# Substitutions in a nanobody directed at a YcgL domain

The target was the YcgL domain-containing protein KDI52_06565 from a Xanthomonadales bacterium.

Target sequence: MICQVYRSDTKEGLYLYLSDNEQIEDLQPELLKLIGKYTHVMELDLNSRSQLAQADIEKVKQSLSENGYYLQFPPDPVKNVLKYT

Starting nanobody, numbered sequentially along the chain: DVQLVESGGGLVNPGGSLRLSCAASGRTVSDYAMGWFRQAPGKEREFVVAINSLGYTIDAVSLEGRFTISRDNAKNTVYLQINSLRPEDTAVYYCASSDDEGGLLGVLPSQYAYWGQGTLVTVSS

In silico complex, binder last:
């Protein structure tokens, strides 16, 4: 399972895993607003890995299969107070 | 068995405010994604706002920030604050809960496993 990994440039520690058959421009507007500006980080083959640094690989695979994406939030929600308008 | 019970709906004037409640049983609301959806007569159920287990929130762009989700973990209850009410906000409002404990922040009805019965909000025209 191949996915594309993006980092939010405006929300520290927020990453998007996107199914390889999805385009980031086609995400729901609410998700694009949440992510803000973003940078492509890497292409990742989830079948060649048994662990991810900050995510459960099986949950990532399930979300990509069911929803086409997976959002990885930072582990400290107090430090990452998100400002949305 | 998970149950969600919405309350607080009613008739309100345009420009007013209303707070809806969603009391949960059979699960802890802070462990799952919780969302509010609405359905106007003859229309599809549409996303309003959601909060995930980590406290991050997301709201529908079309609603211009007038809708805010919060939760009270001690009461195991989720709230929807609706401000600047408009006649087009007239709908049945539904509370929903995911099966996913992993920080899901879902904007689609298919991402939620459990639903309340709904509470009607009517905004006079």
């Amino acid at each position: 399972m191949i996915c594309q990994v993006y980092r939010s440039d405006t929300k520290e520690g927020l990453y998007l895993y996107l199914s390889d058959n999805e385009q980031i421009e086609d995400l729901q507007p609410e998700l694009l607003k949440l992510i803000g500006k973003y940078t492509h980080v890497m292409e990742l083959d989830l079948n060649s890995r048994s662990q991810l640094a900050q995510a459960d690989i099986e949950k990532v695979k399930q979300s990509l299969s069911e929803n086409g994406y997976y959002l990885q939030f930072p582990p400290d929600p107090v430090k990452n107070v998100l400002k949305y308008t | 068995d998970v149950q969600l019970v919405e309350s607080g709906g009613g008739l309100v004037n345009p420009g007013g405010s209303l707070r809806l409640s969603c009391a949960a049983s059979g699960r802890t609301v802070s462990d799952y994604a919780m969302g509010w959806f609405r359905q106007a007569p003859g229309k599809e159920r549409e996303f309003v706002v959601a909060i995930n287990s980590l406290g991050y929130t997301i709201d529908a762009v079309s609603l211009e920030g007038r809708f805010t989700i919060s939760r009270d973990n001690a009461k195991n209850t989720v709230y929807l604050q609706i401000n600047s009410l408009r006649p087009e906000d007239t709908a049945v409002y539904y509370c929903a809960s995911s099966d996913d404990e992993g920080g899901l922040l879902g904007v689609l009805p298919s991402q939620y496993a459990y639903w309340g019965q709904g509470t009607l909000v009517t905004v006079s025209s």

All structures and outcomes here were computed, and no affinity was measured.

## 1. Gly103 to Thr

The first candidate changed Gly103 to Thr in the binder's CDR3, where the glycine only grazed Phe73, a loop residue of the target. Binding was predicted to be enhanced over the starting design, and this candidate became the reference, the design on which later substitutions were built and judged.

Thr103 rested against Phe73. Glycine has no side chain, so threonine probably helped by supplying a small surface to cover the aromatic ring.

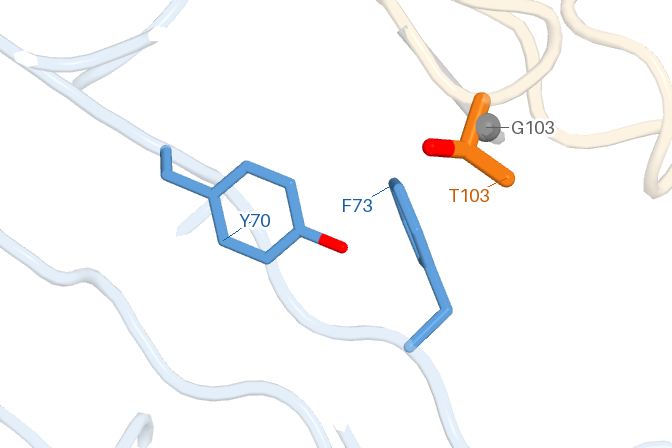
Gly103 to Thr near target Tyr70 and Phe73, with the old residue in gray, the new side chain in orange and target residues in blue. These views use one predicted model apiece and draw its polar contacts as dashes; some don't hold up in repeat predictions, and the text doesn't count them.

## 2. Leu105 to Val

Leu105 in CDR3 became Val. The leucine lay against target Phe73, and its backbone hydrogen-bonded to Tyr69 in a target strand. The predicted effect on binding was a reduction, and the reference stood.

Val105 kept both interactions, and binder Tyr56 gained contact with target Pro77, so no lost contact explained the result. The shorter side chain may have filled the hydrophobic space less completely.

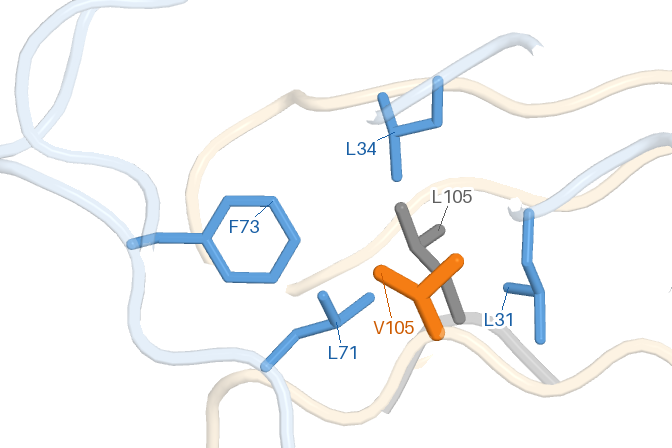
Leu105 to Val with target Leu31, Leu34, Leu71 and Phe73.

## 3. Asn52 to Ser

Asn52 in CDR2, which had only marginal contact with target Phe73, was replaced by Ser. The modelled interaction suffered greatly, and the substitution was dropped.

The candidate could not be placed reliably on the target. Such light contact hardly accounted for this, so the asparagine may instead have supported the shape of CDR2, whose Leu54 and Tyr56 lay against Phe73.

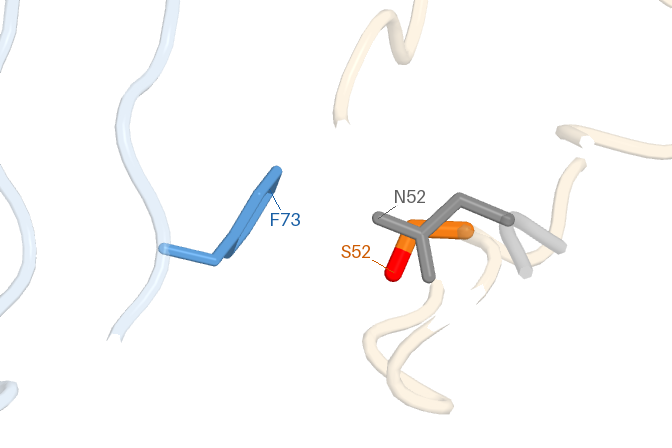
Asn52 to Ser beside target Phe73.

## 4. Gln111 to Leu

Gln111 in CDR3 became Leu. The glutamine hydrogen-bonded to target Asn67 and Tyr69 and also sat against Asn67. No net effect on binding was predicted, and the reference was retained.

Leucine's side chain cannot hydrogen-bond, and it merely brushed those residues. Elsewhere, binder Asp59 formed a salt bridge with target Lys33, and binder Val107 met target Glu30. These gains may have offset the loss, or leucine's similar size may have sufficed.

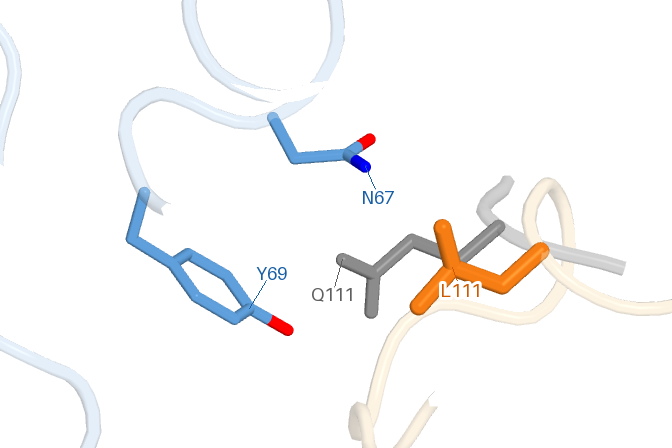
Gln111 to Leu with target Asn67 and Tyr69.

## 5. Thr57 to Ile

This candidate changed Thr57 to Ile in CDR2, where the threonine skimmed Leu34 on a target helix. Predicted binding was reduced, so Thr57 stayed.

Ile57 came no more into contact with Leu34, while binder Leu54 picked up target Asp76. The contacts did not explain the decline, but the added hydrophobic bulk found no new partner.

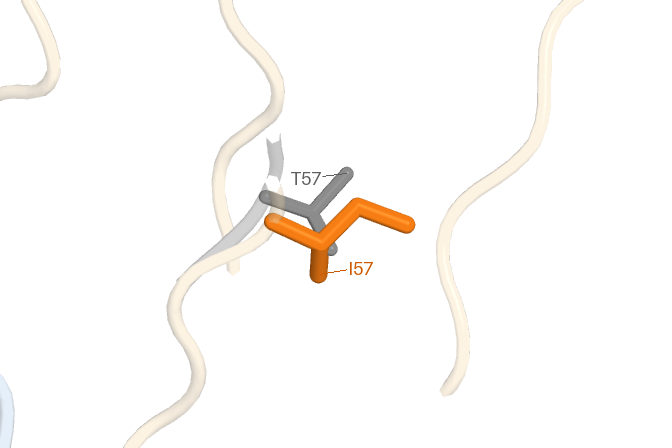
Thr57 to Ile, with no target residue near enough to be drawn.

## 6. Asn52 to Asp

Asn52, at the fringe of target Phe73 in CDR2, was changed to Asp. The modelled interaction suffered severely, and the reference was unchanged.

As with serine, no dependable binding arrangement emerged. Aspartate has nearly the shape of asparagine but is charged and lacks the amide's hydrogen-bond donor. Together, the serine and aspartate results suggested that the amide itself mattered, perhaps within the binder.

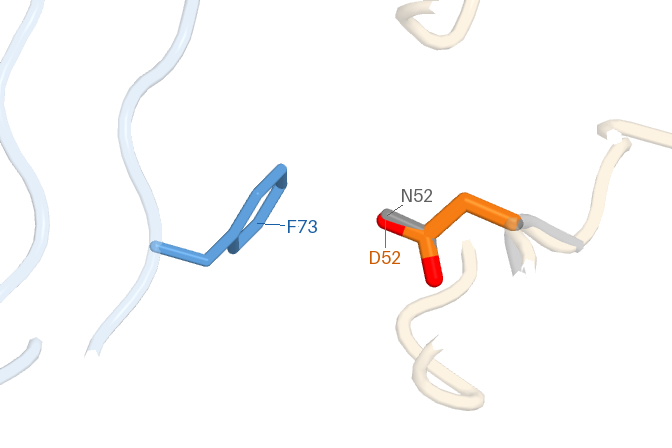
Asn52 to Asp near target Phe73, with the variant superimposed on the reference's pose.

## 7. Val107 to His

Val107 in CDR3, which leaned on Gln28 in a target loop, became His. Binding was predicted to be impaired, and valine was kept.

His107 hydrogen-bonded to Gln28 and lay against target Gln28, Leu31 and Tyr69, and the salt bridge from binder Asp59 to target Lys33 appeared. However, binder Val61 lost its backbone hydrogen bond to target Glu30, and binder Gln111 lost its bond to target Asn67. The larger ring probably won its contacts by displacing other parts of the interface.

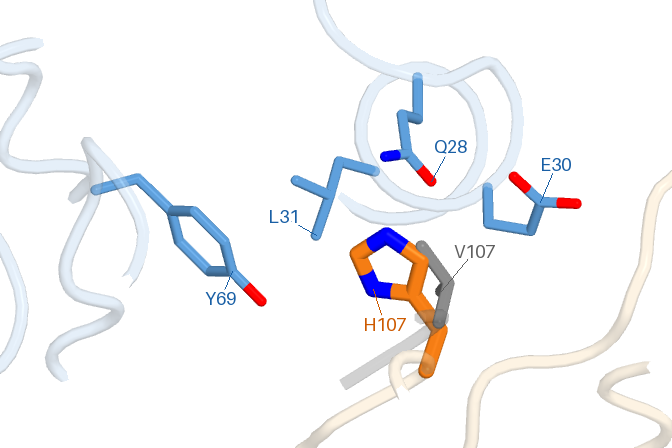
Val107 to His among target Gln28, Glu30, Leu31 and Tyr69.

## 8. Ser110 to Arg

Ser110 in CDR3, which had no persistent contact with the target, became Arg. The computed effect on binding was an improvement, and this candidate became the reference, carrying Thr103 and Arg110.

Arg110 just reached target Glu66 and Asn67, and binder Asp100 gained a hydrogen bond to Gln62 in the same target helix. A long, positive side chain plausibly suited the acidic Glu66, although no salt bridge was seen.

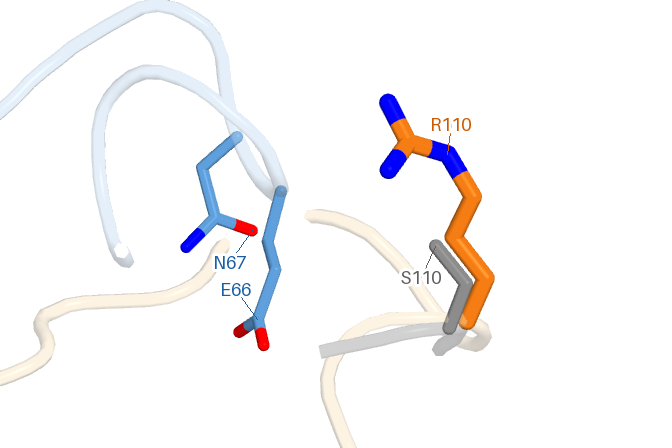
Ser110 to Arg with target Glu66 and Asn67.

## 9. Arg110 to Val

Arg110, in light contact with target Glu66 and Asn67, was replaced by Val. The predicted interaction suffered heavily, so arginine remained.

Val110 made no lasting contact with the target. Short and uncharged, it presumably could neither span the gap nor attract Glu66.

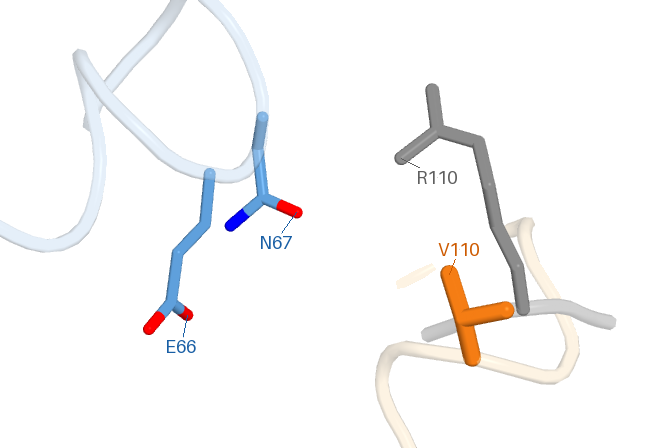
Arg110 to Val with target Glu66 and Asn67.

## 10. Leu105 to Trp

Leu105 was changed to Trp. In the current reference, this CDR3 leucine nestled against target Leu71 and Phe73 and kept its backbone hydrogen bond to Tyr69. A large impairment of binding was predicted, and the substitution was discarded.

The modelled complex had no trustworthy geometry. The bulky indole probably did not fit. Since the smaller valine had also fared worse, the site appeared to suit leucine's size.

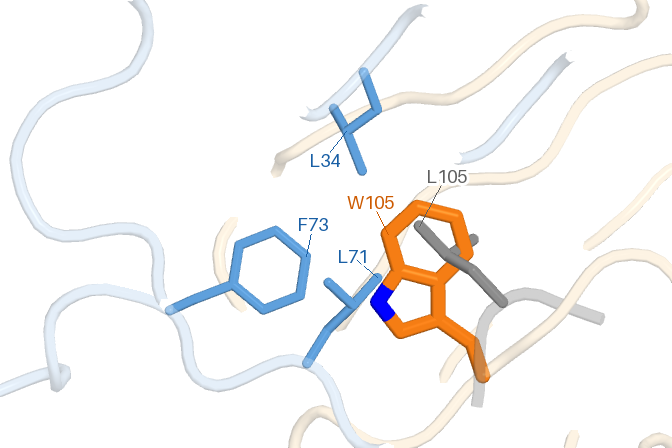
Leu105 to Trp with target Leu34, Leu71 and Phe73.

## 11. Leu104 to Phe

Leu104 in CDR3, which brushed target Asn67 and Tyr69, became Phe. The predicted effect on binding was an improvement, and Phe104 joined Thr103 and Arg110 in a new reference.

Phe104 touched the same residues just as lightly. Binder Val107 gained contact with target Glu30, while binder Ile58 lost contact with target Leu31. The ring may have settled CDR3 in a better position, but the contacts gave no clear explanation.

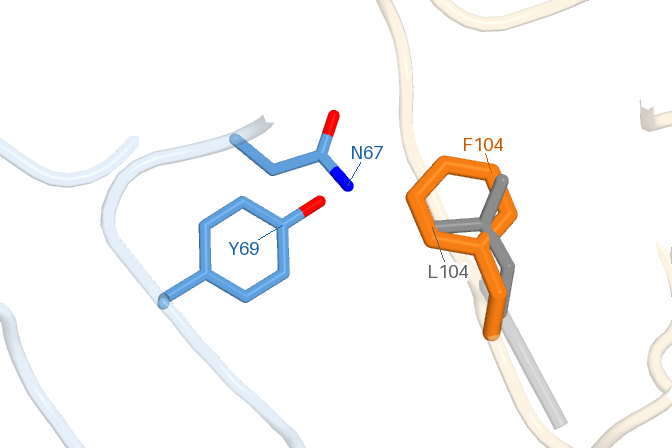
Leu104 to Phe near target Asn67 and Tyr69.

## 12. Val107 to Ile

Val107, now resting on target Gln28 and Glu30, was changed to Ile. The modelled interaction suffered markedly, and the reference stood.

Ile107 kept those contacts and added target Leu31, which binder Ile58 also regained, and binder Arg110 hydrogen-bonded to target Asn67. However, binder Leu105 lost its backbone hydrogen bond to target Tyr69. As with histidine, a larger residue reached Leu31 while a backbone bond disappeared elsewhere, suggesting little spare room here.

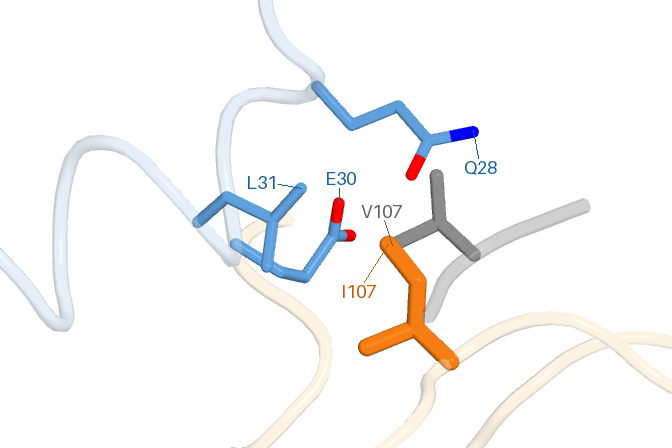
Val107 to Ile with target Gln28, Glu30 and Leu31.

## 13. Ala33 to Ser

Ala33 in CDR1, which had no regular contact with the target, became Ser. No net change in binding was predicted, and the substitution was not carried forward.

Ser33 also stayed clear of the target, so its hydroxyl probably had nothing to contribute to the interface.

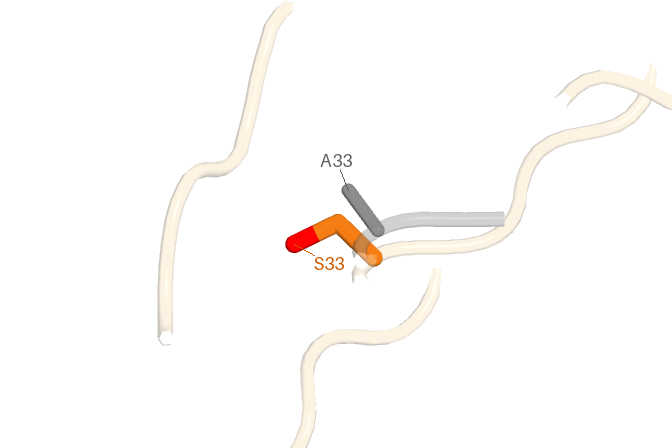
Ala33 to Ser, with no target residue within drawing range.

## 14. Gln111 to Trp

Gln111, the CDR3 hydrogen-bonding partner of target Asn67 and Tyr69, was replaced by Trp. The computed effect on binding was a large reduction, so glutamine stayed.

Trp111 lay against both residues and bonded to Asn67, but the bond to Tyr69 was gone. Binder Phe104 also came to rest on Asn67. Because leucine had been tolerated without these hydrogen bonds, tryptophan's bulk seemed a likelier cause than the missing bond alone.

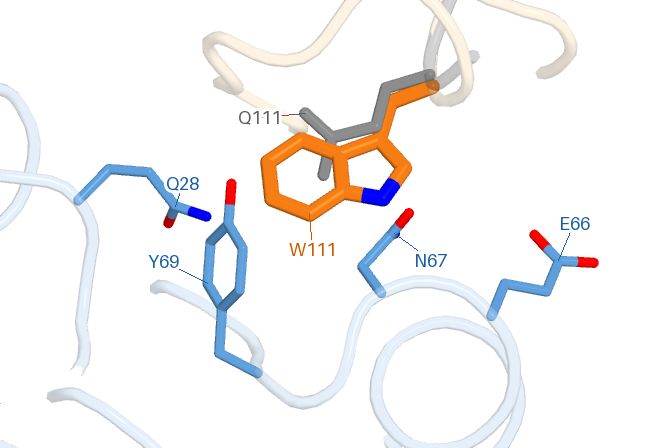
Gln111 to Trp with target Gln28, Glu66, Asn67 and Tyr69.

## 15. Asp100 to Glu

Asp100 in CDR3, hydrogen-bonded to target Gln62, became Glu. The predicted interaction was essentially unaffected, and the reference kept aspartate.

Glu100 preserved the charge but only grazed Gln62. The hydrogen bond therefore seemed to contribute little.

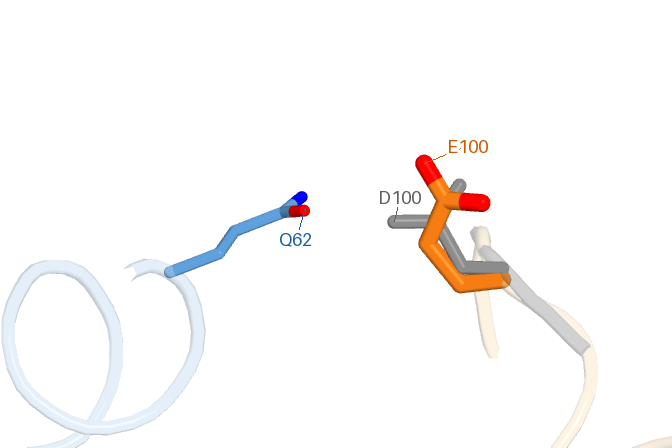
Asp100 to Glu beside target Gln62.

## 16. Arg110 to Ser

Arg110 was returned to Ser. In this reference, the arginine hydrogen-bonded to the backbone of target Glu66. Binding was predicted to be strongly impaired, and arginine was retained.

Ser110 had no stable target contact. Binder Gln111 lost its bond to target Tyr69, although binder Phe104 gained contact with target Asn67. As with valine, the short, neutral side chain apparently could not hold this part of CDR3 to the target helix.

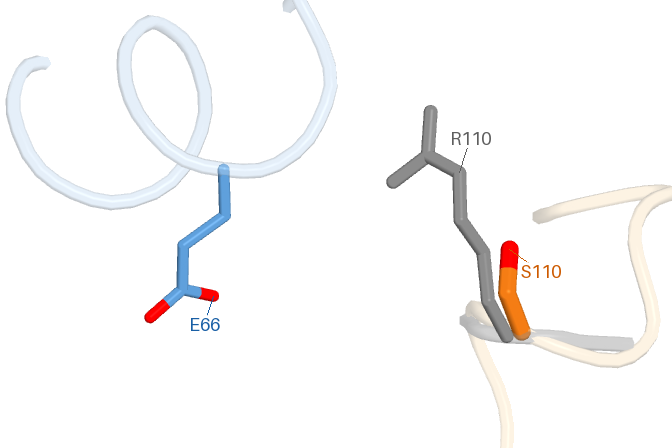
Arg110 to Ser near target Glu66.

## 17. Gln111 to Thr

Gln111, bonded to target Asn67 and Tyr69, was changed to Thr. The predicted effect on binding was a steep reduction, and the substitution was set aside.

Thr111 only skimmed Asn67. Binder Leu54 and Thr103 lost target Phe73, and binder Val107 lost target Glu30, while binder Ile58, Val61 and Leu108 gained target Leu31, Lys33 and Gln28, respectively. The nanobody seemed to have shifted, perhaps because threonine was too short to fill a place that glutamine or leucine could occupy.

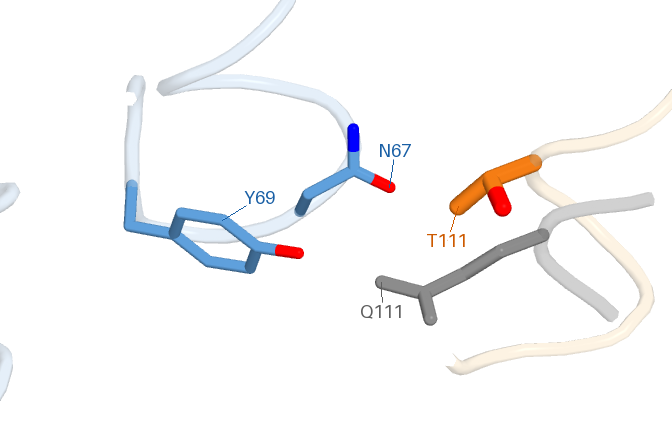
Gln111 to Thr with target Asn67 and Tyr69.

## What the predictions favored

The best design came from candidate 11 and combined Gly103 to Thr, Leu104 to Phe and Ser110 to Arg, all in CDR3. It was predicted to bind far better than the starting design, with a confidently modelled interface.

Final sequence: DVQLVESGGGLVNPGGSLRLSCAASGRTVSDYAMGWFRQAPGKEREFVVAINSLGYTIDAVSLEGRFTISRDNAKNTVYLQINSLRPEDTAVYYCASSDDEGTFLGVLPRQYAYWGQGTLVTVSS

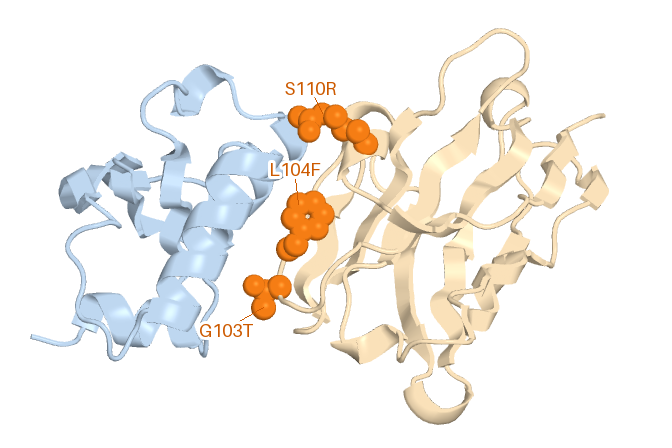
The final complex, with the target in pale blue, the binder in pale orange and the side chains that differ from the start as orange spheres.

Around target Phe73, the predictions favored a cover of nonpolar surface, supplied by binder Leu54, Tyr56 and Thr103. Nearby, they favored leucine at binder position 105, with its backbone bonded to target Tyr69, and phenylalanine at 104, for reasons that remained unclear.

Along the target helix containing Glu30, binder Ile58 met Leu34, and the framework residues Phe47 and Val61 met Glu30, with Val61 also touching Pro29 and making a backbone hydrogen bond to Glu30. These positions were never varied. Beside them, the predictions favored a compact valine at binder position 107, against target Gln28 and Glu30.

At target Glu66, Asn67 and Tyr69, the predictions favored a long, positive arginine at binder position 110 and a medium-sized side chain at 111, where glutamine made hydrogen bonds and leucine did about as well in an earlier reference. Binder position 100 accepted either acidic residue.

The predictions disfavored replacing binder Asn52 with serine or aspartate, putting isoleucine at 57, shrinking or enlarging Leu105, enlarging Val107, shortening Arg110, and placing tryptophan or threonine at 111. They did not reward extra contacts that came at the expense of the existing backbone hydrogen bonds.